The binder covers a patch of Ribonuclease HI from Bacillaceae where exposed strands form a partly hydrophobic surface, bordered by charged helices and loops. All structures and binding changes described here are computed predictions, unconfirmed by measurement.

Target sequence: MLEIYIDGASAGNPGPAGAGIYMKRGSAMWKESWPLPGMSNHEAEFHACLKALKRAEEEGFRIVSLRSDAKVLVEAVEKRHTKNKQFRPLLEEILHVMDTSFDHVFIKWISSSRNGEADRLAKTAVQQSQKEYKH

Starting minibinder, 88 residues: QRLSEPEVARAVVELLRRRDPEAAERIRRLGGLDLDEVVRRAVRRNAAVRREARAALRDPAAFERLKEMLLIPADNFDGGEFRSVKRR

Modelled complex:
Amino acid sequence: MLEIYIDGASAGNPGPAGAGIYMKRGSAMWKESWPLPGMSNHEAEFHACLKALKRAEEEGFRIVSLRSDAKVLVEAVEKRHTKNKQFRPLLEEILHVMDTSFDHVFIKWISSSRNGEADRLAKTAVQQSQKEYKH
Amino acid sequence: QRLSEPEVARAVVELLRRRDPEAAERIRRLGGLDLDEVVRRAVRRNAAVRREARAALRDPAAFERLKEMLLIPADNFDGGEFRSVKRR
């Protein structure tokens, strides 16, 4: 099944933000950095998840496994619920994509030491967002 | 009569070896365990895998989905459990 590693990062709360997406299946790999609008780190985590699911859908995958080091994201997705009103619209969009575009979606929390490539990609995206803010 | 979890796992292993031995080998290699053990753990630990495994015995589309779901990296057997998050 497609392996997806996600990380969201922000240079402030809110600040220039970015999503890192690392997907792999067999020998195929996708390494993507996505600059994001100004937001918090937690918001960036939810946006990274949504971007990754849309990218996996575009590549034609219907069965995917998500890995994140953000417990706030993993718990919200596992429970299909969040008490935080700021995350609720993002979570609903994530759940909608999962329910309409995939046969199966799995999620697992992983330690940040096991999420290094997604972290690197997210930080690259933040750097790109910082350049755009200055211009 | 509905097969027990161990009976389903054995039936899936037999189906893999008979109908798609290349997929059986890919699943074994990625899991880093004997094929029987990879399938047994996947069926035991995940309700979505169990449902597709039961369906795969009679449904070719379910068999194709199950093969994809059984491509589980070894570190997922030693770490925390993947949880299915799709609605039913």
């Amino acid at each position: 099944m497609l392996e997806i590693y996600i990380d969201g990062a922000s240079a402030g709360n809110p600040g220039p933000a970015g999503a890192g997406i690392y997907m792999k299946r067999g020998s195929a790999m996708w390494k993507e950095s996505w600059p994001l609008p100004g937001m918090s780190n937690h918001e960036a985590e939810f946006h990274a998840c949504l971007k990754a699911l849309k990218r996996a859908e575009e590549e034609g995958f219907r069965i995917v496994s998500l890995r994140s080091d953000a417990k706030v994201l993993v718990e919200a997705v596992e429970k299909r619920h969040t008490k935080n009103k700021q995350f609720r619209p993002l979570l609903e969009e994530i759940l909608h994509v999962m329910d309409t575009s995939f046969d199966h979606v799995f999620i697992k929390w992983i330690s940040s030491s096991r999420n290094g490539e997604a972290d690197r990609l997210a930080k690259t995206a933040v750097q790109q967002s910082q350049k755009e803010y200055k211009h | 009569q509905r097969l027990s979890e161990p009976e389903v796992a054995r039936a899936v292993v037999e189906l893999l070896r008979r109908r798609d031995p290349e997929a059986a080998e890919r699943i074994r290699r990625l899991g880093g365990l004997d094929l029987d053990e990879v399938v047994r753990r996947a069926v035991r630990r995940n309700a979505a895998v169990r449902r597709e495994a039961r369906a795969a015995l009679r449904d070719p589309a379910a068999f194709e989905r199950l093969k994809e779901m059984l491509l589980i990296p070894a570190d997922n057997f030693d770490g925390g459990e993947f949880r299915s998050v799709k609605r039913r």

Each variant is compared with the reference, the best design so far. Residues belong to the binder unless marked as the target's.

## Variant 1

Problem: Do A48S and K86H weaken the interaction with the target?

Solution: No, the predicted interaction is essentially unaffected, and neither is kept. In helix 4, S48 only grazes target F106, which alanine packed against. Loop residue H86 retains contact with target F102, D103 and H104, trading a hydrogen bond to the target's D99 backbone for one to its M98 backbone.

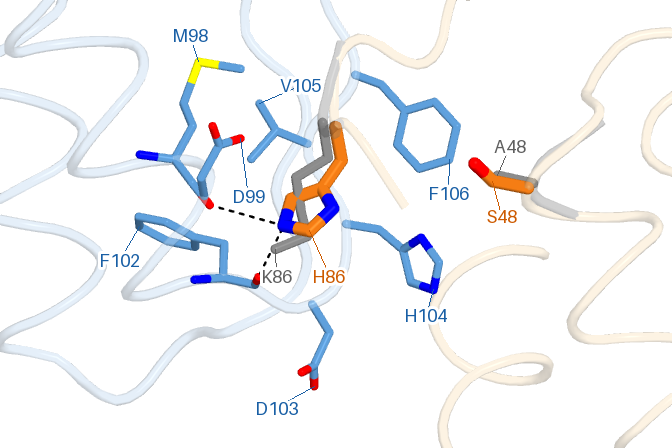
K86H and A48S near target F102, H104 and F106, with old side chains gray, new ones orange and target residues blue. Throughout, dashed lines are the polar contacts of just the one model drawn; the description keeps to bonds found in a majority of the models.

## Variant 2

Problem: Would E68L, F82Y and R87G make the binder bind any differently?

Solution: Yes, it is predicted to bind far more weakly, so the reference stays. No reliable pose emerges. Leucine cannot keep E68's salt bridge to target R25, and tyrosine may crowd F82's site beside target F106, but neither is tested apart from R87G.

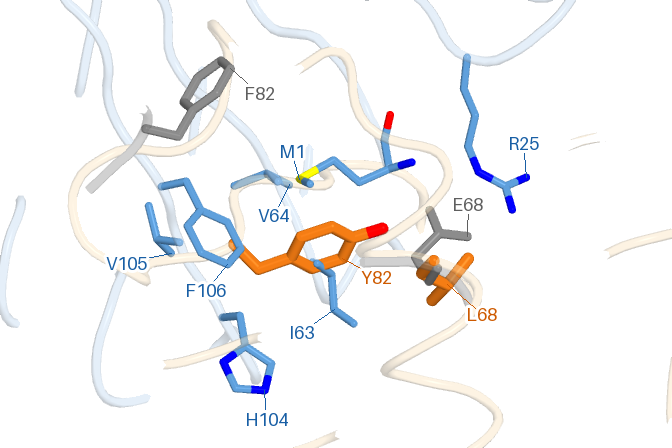
E68L and F82Y, overlaid near target R25, I63 and F106.

## Variant 3

Problem: Are E68Q, L71S and S84N likely to harm binding?

Solution: Yes, harm is predicted, and they are dropped. The pose is uncertain. Glutamine removes the charge paired with target R25, a plausible cost. In the reference, L71 bonds to target M1 through its backbone, and S84 rests against target F106.

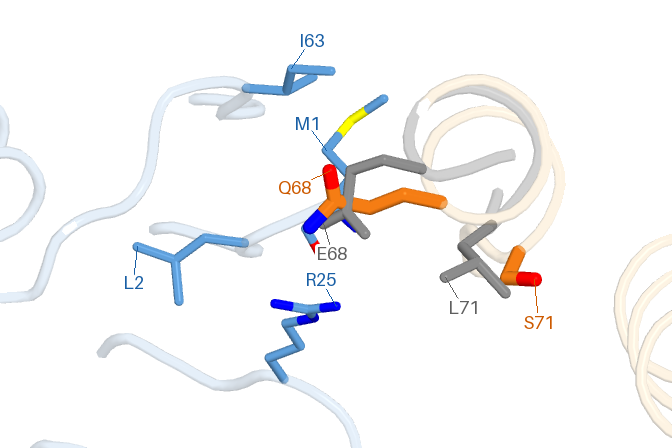
E68Q and L71S near target M1, R25 and I63.

## Variant 4

Problem: Do E52Q and N76S weaken the interaction?

Solution: Yes, the predicted weakening is large, and the reference stands. E52 in helix 4 hydrogen-bonds to target H104, and loop residue N76 to target K108. Either bond could suffer, but the variant cannot be placed reliably.

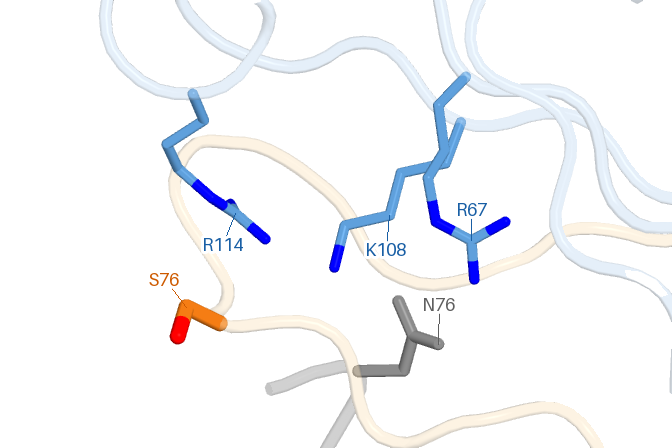
N76S, overlaid near target R67, K108 and R114.

## Variant 5

Problem: Would G80E and R87A change how strongly the binder binds?

Solution: Yes, modelled binding is stronger, and both enter the reference. Alanine gives up a backbone hydrogen bond to target D99 but removes a positive charge beside target R80. Relieved repulsion is a plausible cause, although E80, which makes no steady contact, may contribute.

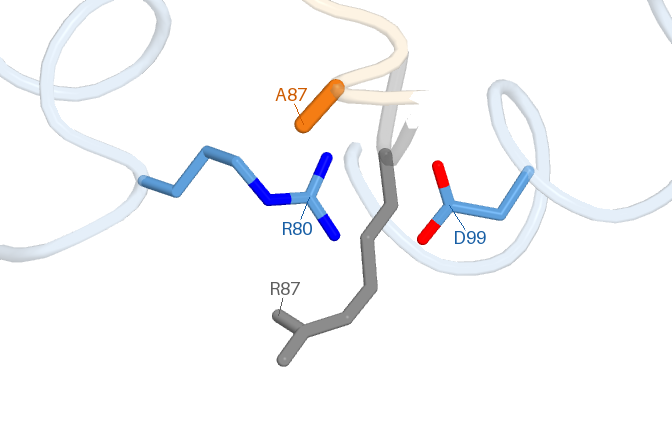
R87A near target R80 and D99.

## Variant 6

Problem: Are A48Q, R65T and S84N likely to be harmful?

Solution: Yes, severe harm is predicted, so none is kept. No dependable pose emerges. Larger residues at 48 and 84 may crowd target F106, while threonine may fall short of target I63 and D103, which R65 reaches.

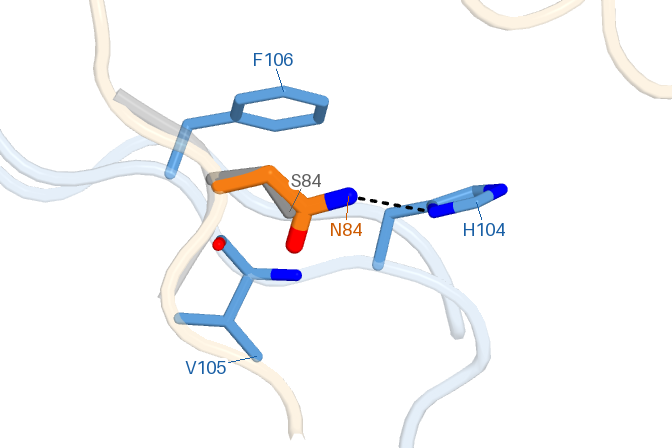
S84N near target H104, V105 and F106.

## Variant 7

Problem: Do R65M, I72L and N76G weaken the interaction?

Solution: Yes, computed binding falls sharply, and they are discarded. In helix 5, M65 trades target I63 for target H104, and L72 trades target E3 for target F106. Glycine loses the hydrogen bond N76 now makes to target R67 and may loosen the loop. Their individual costs are unknown.

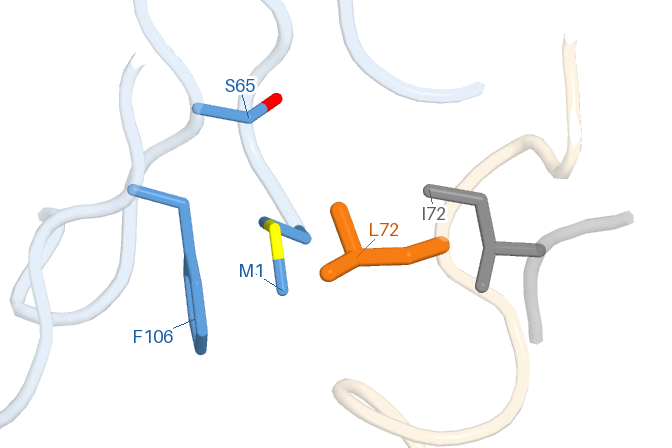
I72L, overlaid near target M1, S65 and F106.

## Variant 8

Problem: Would E68L and R83A leave binding any different?

Solution: Yes, it is expected to be far weaker, so the reference stays. The pose is unresolved, but neither new side chain can form the old salt bridges, from E68 to target R25 and from R83 to target E78.

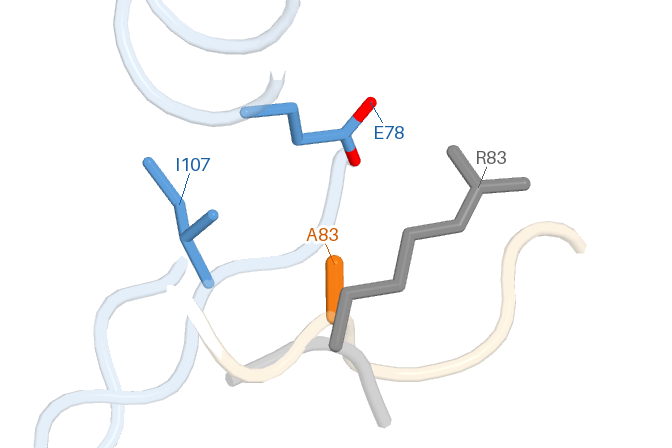
R83A near target E78 and I107.

## Variant 9

Problem: Are L15G, V43A and E80N likely to harm binding?

Solution: No, a large benefit is predicted, and all three are carried forward. Unlike E80, loop residue N80 hydrogen-bonds to target K108 through its own backbone, and also to the backbone of target W109. Positions 15 and 43, in helices 1 and 3, make no steady target contact before or after, so contacts cannot reveal their share.

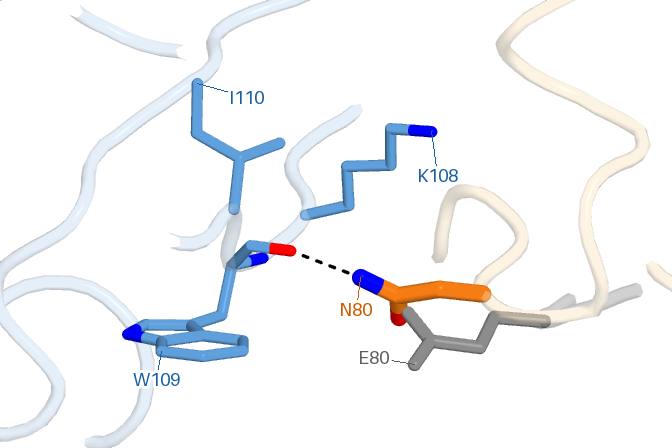
E80N near target K108, W109 and I110.

## Variant 10

Problem: Do P73A and A87R weaken the interaction?

Solution: Yes, the modelled interaction weakens greatly, and neither is kept. Alanine replaces a proline lying against target E3, and arginine may revive repulsion with target R80. Without a trustworthy pose, the cause remains open.

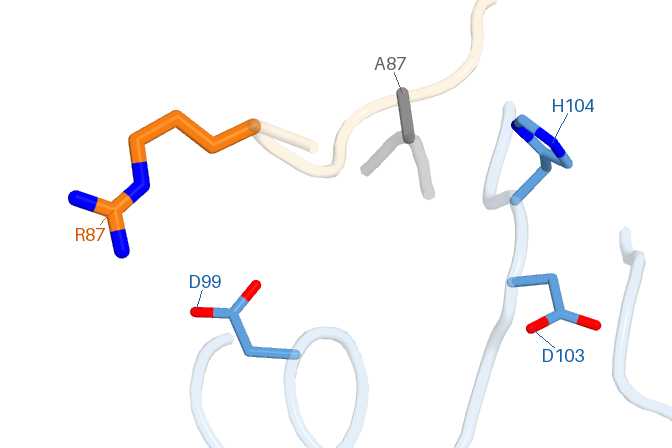
A87R, overlaid near target D99, D103 and H104.

## Variant 11

Problem: Would I72W and E81D make the binder bind differently?

Solution: Yes, far more weakly by prediction, so the reference holds. I72 only brushes target M1, as E81 does target K108. Tryptophan may be too bulky here, but no reliable pose supports that inference.

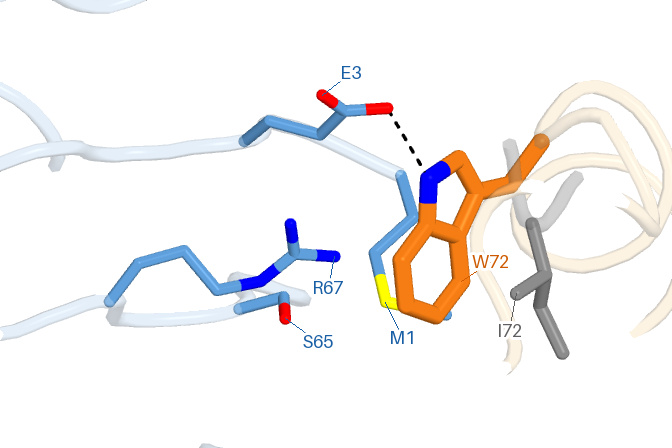
I72W near target M1, E3, S65 and R67.

## Variant 12

Problem: Are G32R and F77D likely to be harmful?

Solution: Yes, the predicted harm is large, and the pair is dropped. Neither loop position steadily touches the target before or after. N80 loses its bond to target K108 and K86's contacts shift, but these indirect changes offer no clear explanation.

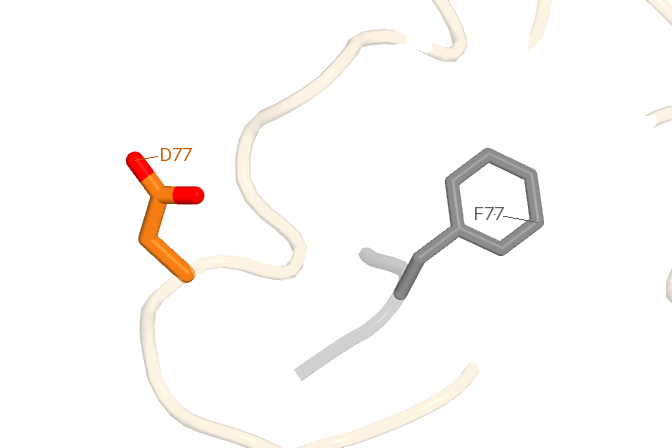
F77D in overlay, with no target residue near enough to draw.

## Variant 13

Problem: Do F63R and F77D weaken the interaction?

Solution: Yes, computed binding is far weaker, and the reference stays. Neither phenylalanine has a steady target contact, and the new pose is uncertain. A charge at 63 might disturb how helix 5 packs within the binder.

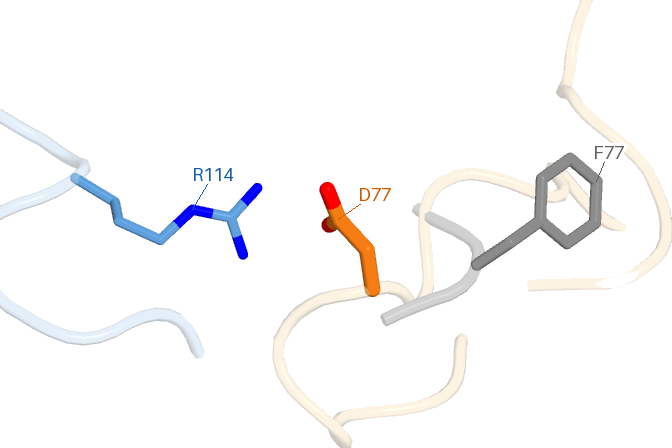
F77D near target R114.

## Variant 14

Problem: Would P73L and F77D leave binding any different?

Solution: Yes, predicted binding is stronger, and both join the reference. Position 73 leaves target E3 for target F106, whose ring suits leucine, and I72 also settles there. D77 gains a salt bridge to target R114. F77D also appears in two much poorer variants, so its accompanying mutation seems to matter, and its own effect is unknown.

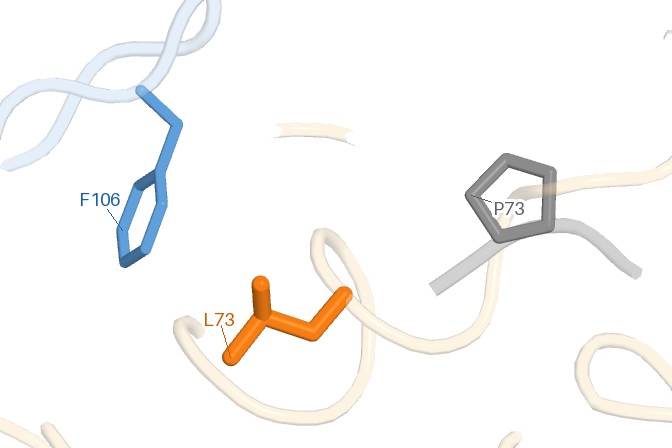
P73L, overlaid near target F106.

## Variant 15

Problem: Are L30E and E52Q likely to harm binding?

Solution: Yes, a large loss is predicted, and neither is adopted. Q52 keeps the hydrogen bond to target H104 but loses the packing. Position 30 has no steady target contact, though glutamate might destabilize helix 2. Both variants containing E52Q fare badly, but neither isolates it.

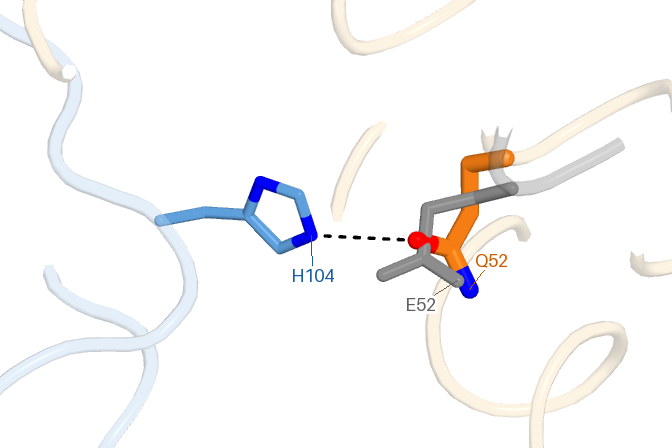
E52Q near target H104.

## Variant 16

Problem: Do E68I and F82K weaken the interaction?

Solution: Yes, modelled binding drops steeply, so the reference stands. I68 still lies against target M1 and I63 but loses the salt bridge to target R25. K82 gives up phenylalanine's broad packing across the strands and brings positive charge beside target R67 and K108, probably repelling them.

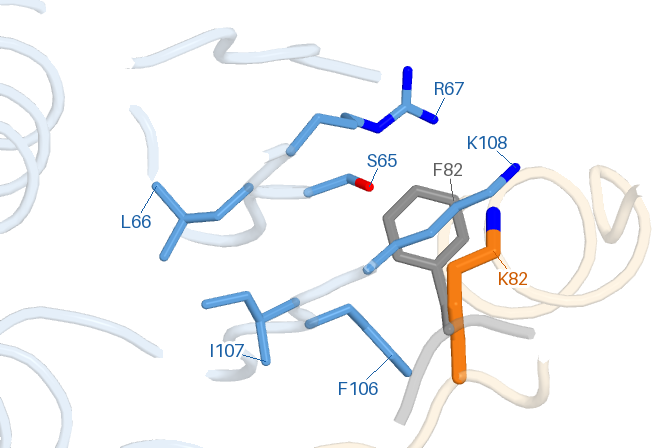
F82K near target R67, F106 and K108.

## Variant 17

Problem: Would R65T and M69S change binding?

Solution: Yes, it is predicted to be far weaker, and both are discarded. T65 leaves target I63 and D103 for target H104, while S69 keeps target F106 but loses target H104. E52's bond to that histidine and E68's salt bridge also vanish, suggesting that the shorter side chains let the helices shift.

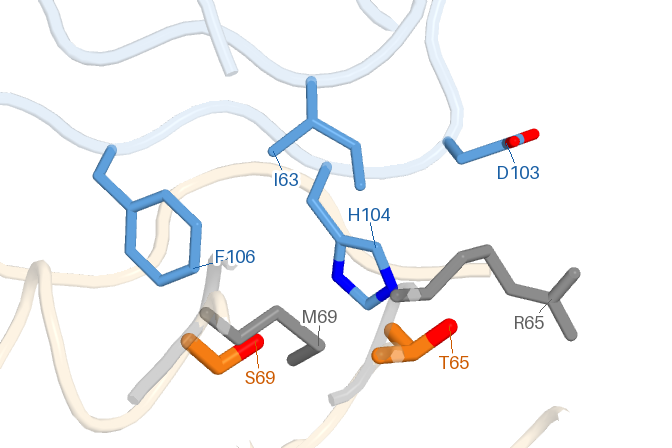
M69S and R65T near target I63, D103, H104 and F106.

## What the target wants

The best design is variant 14, carrying L15G, V43A, P73L, F77D, G80N and R87A relative to the start. It is predicted to bind far better, with a confidently modelled interface.

Final sequence: QRLSEPEVARAVVEGLRRRDPEAAERIRRLGGLDLDEVVRRAARRNAAVRREARAALRDPAAFERLKEMLLILADNDDGNEFRSVKAR

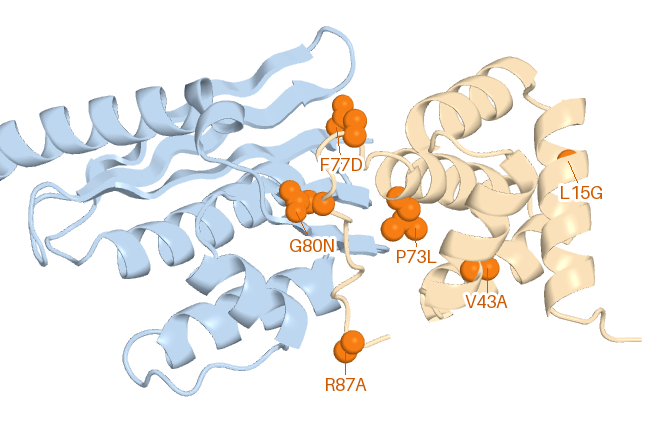
The final complex, with the target pale blue, the binder pale orange and side chains that differ from the start as orange spheres.

The predictions favor hydrophobic cover over target F106, supplied by M69, I72, L73 and the aromatic F82, with a small residue at 84. R83 and V85 pair their backbones with target I107 and V105, and valine packs against target V77 and M98.

Around this center, they favor a long side chain at 65, glutamates at 52 and 68 facing target H104 and R25, and aspartates at 77 and 78 beside the target's K108 and R114 patch. Neutral asparagine appears to suit position 80, and alanine position 87.

They disfavor positive charge at 82 or 87, lost charge at 52, 68 or 83, short side chains at 65 and 69, and tryptophan at 72. Every variant combines mutations, so each single-position preference remains an inference.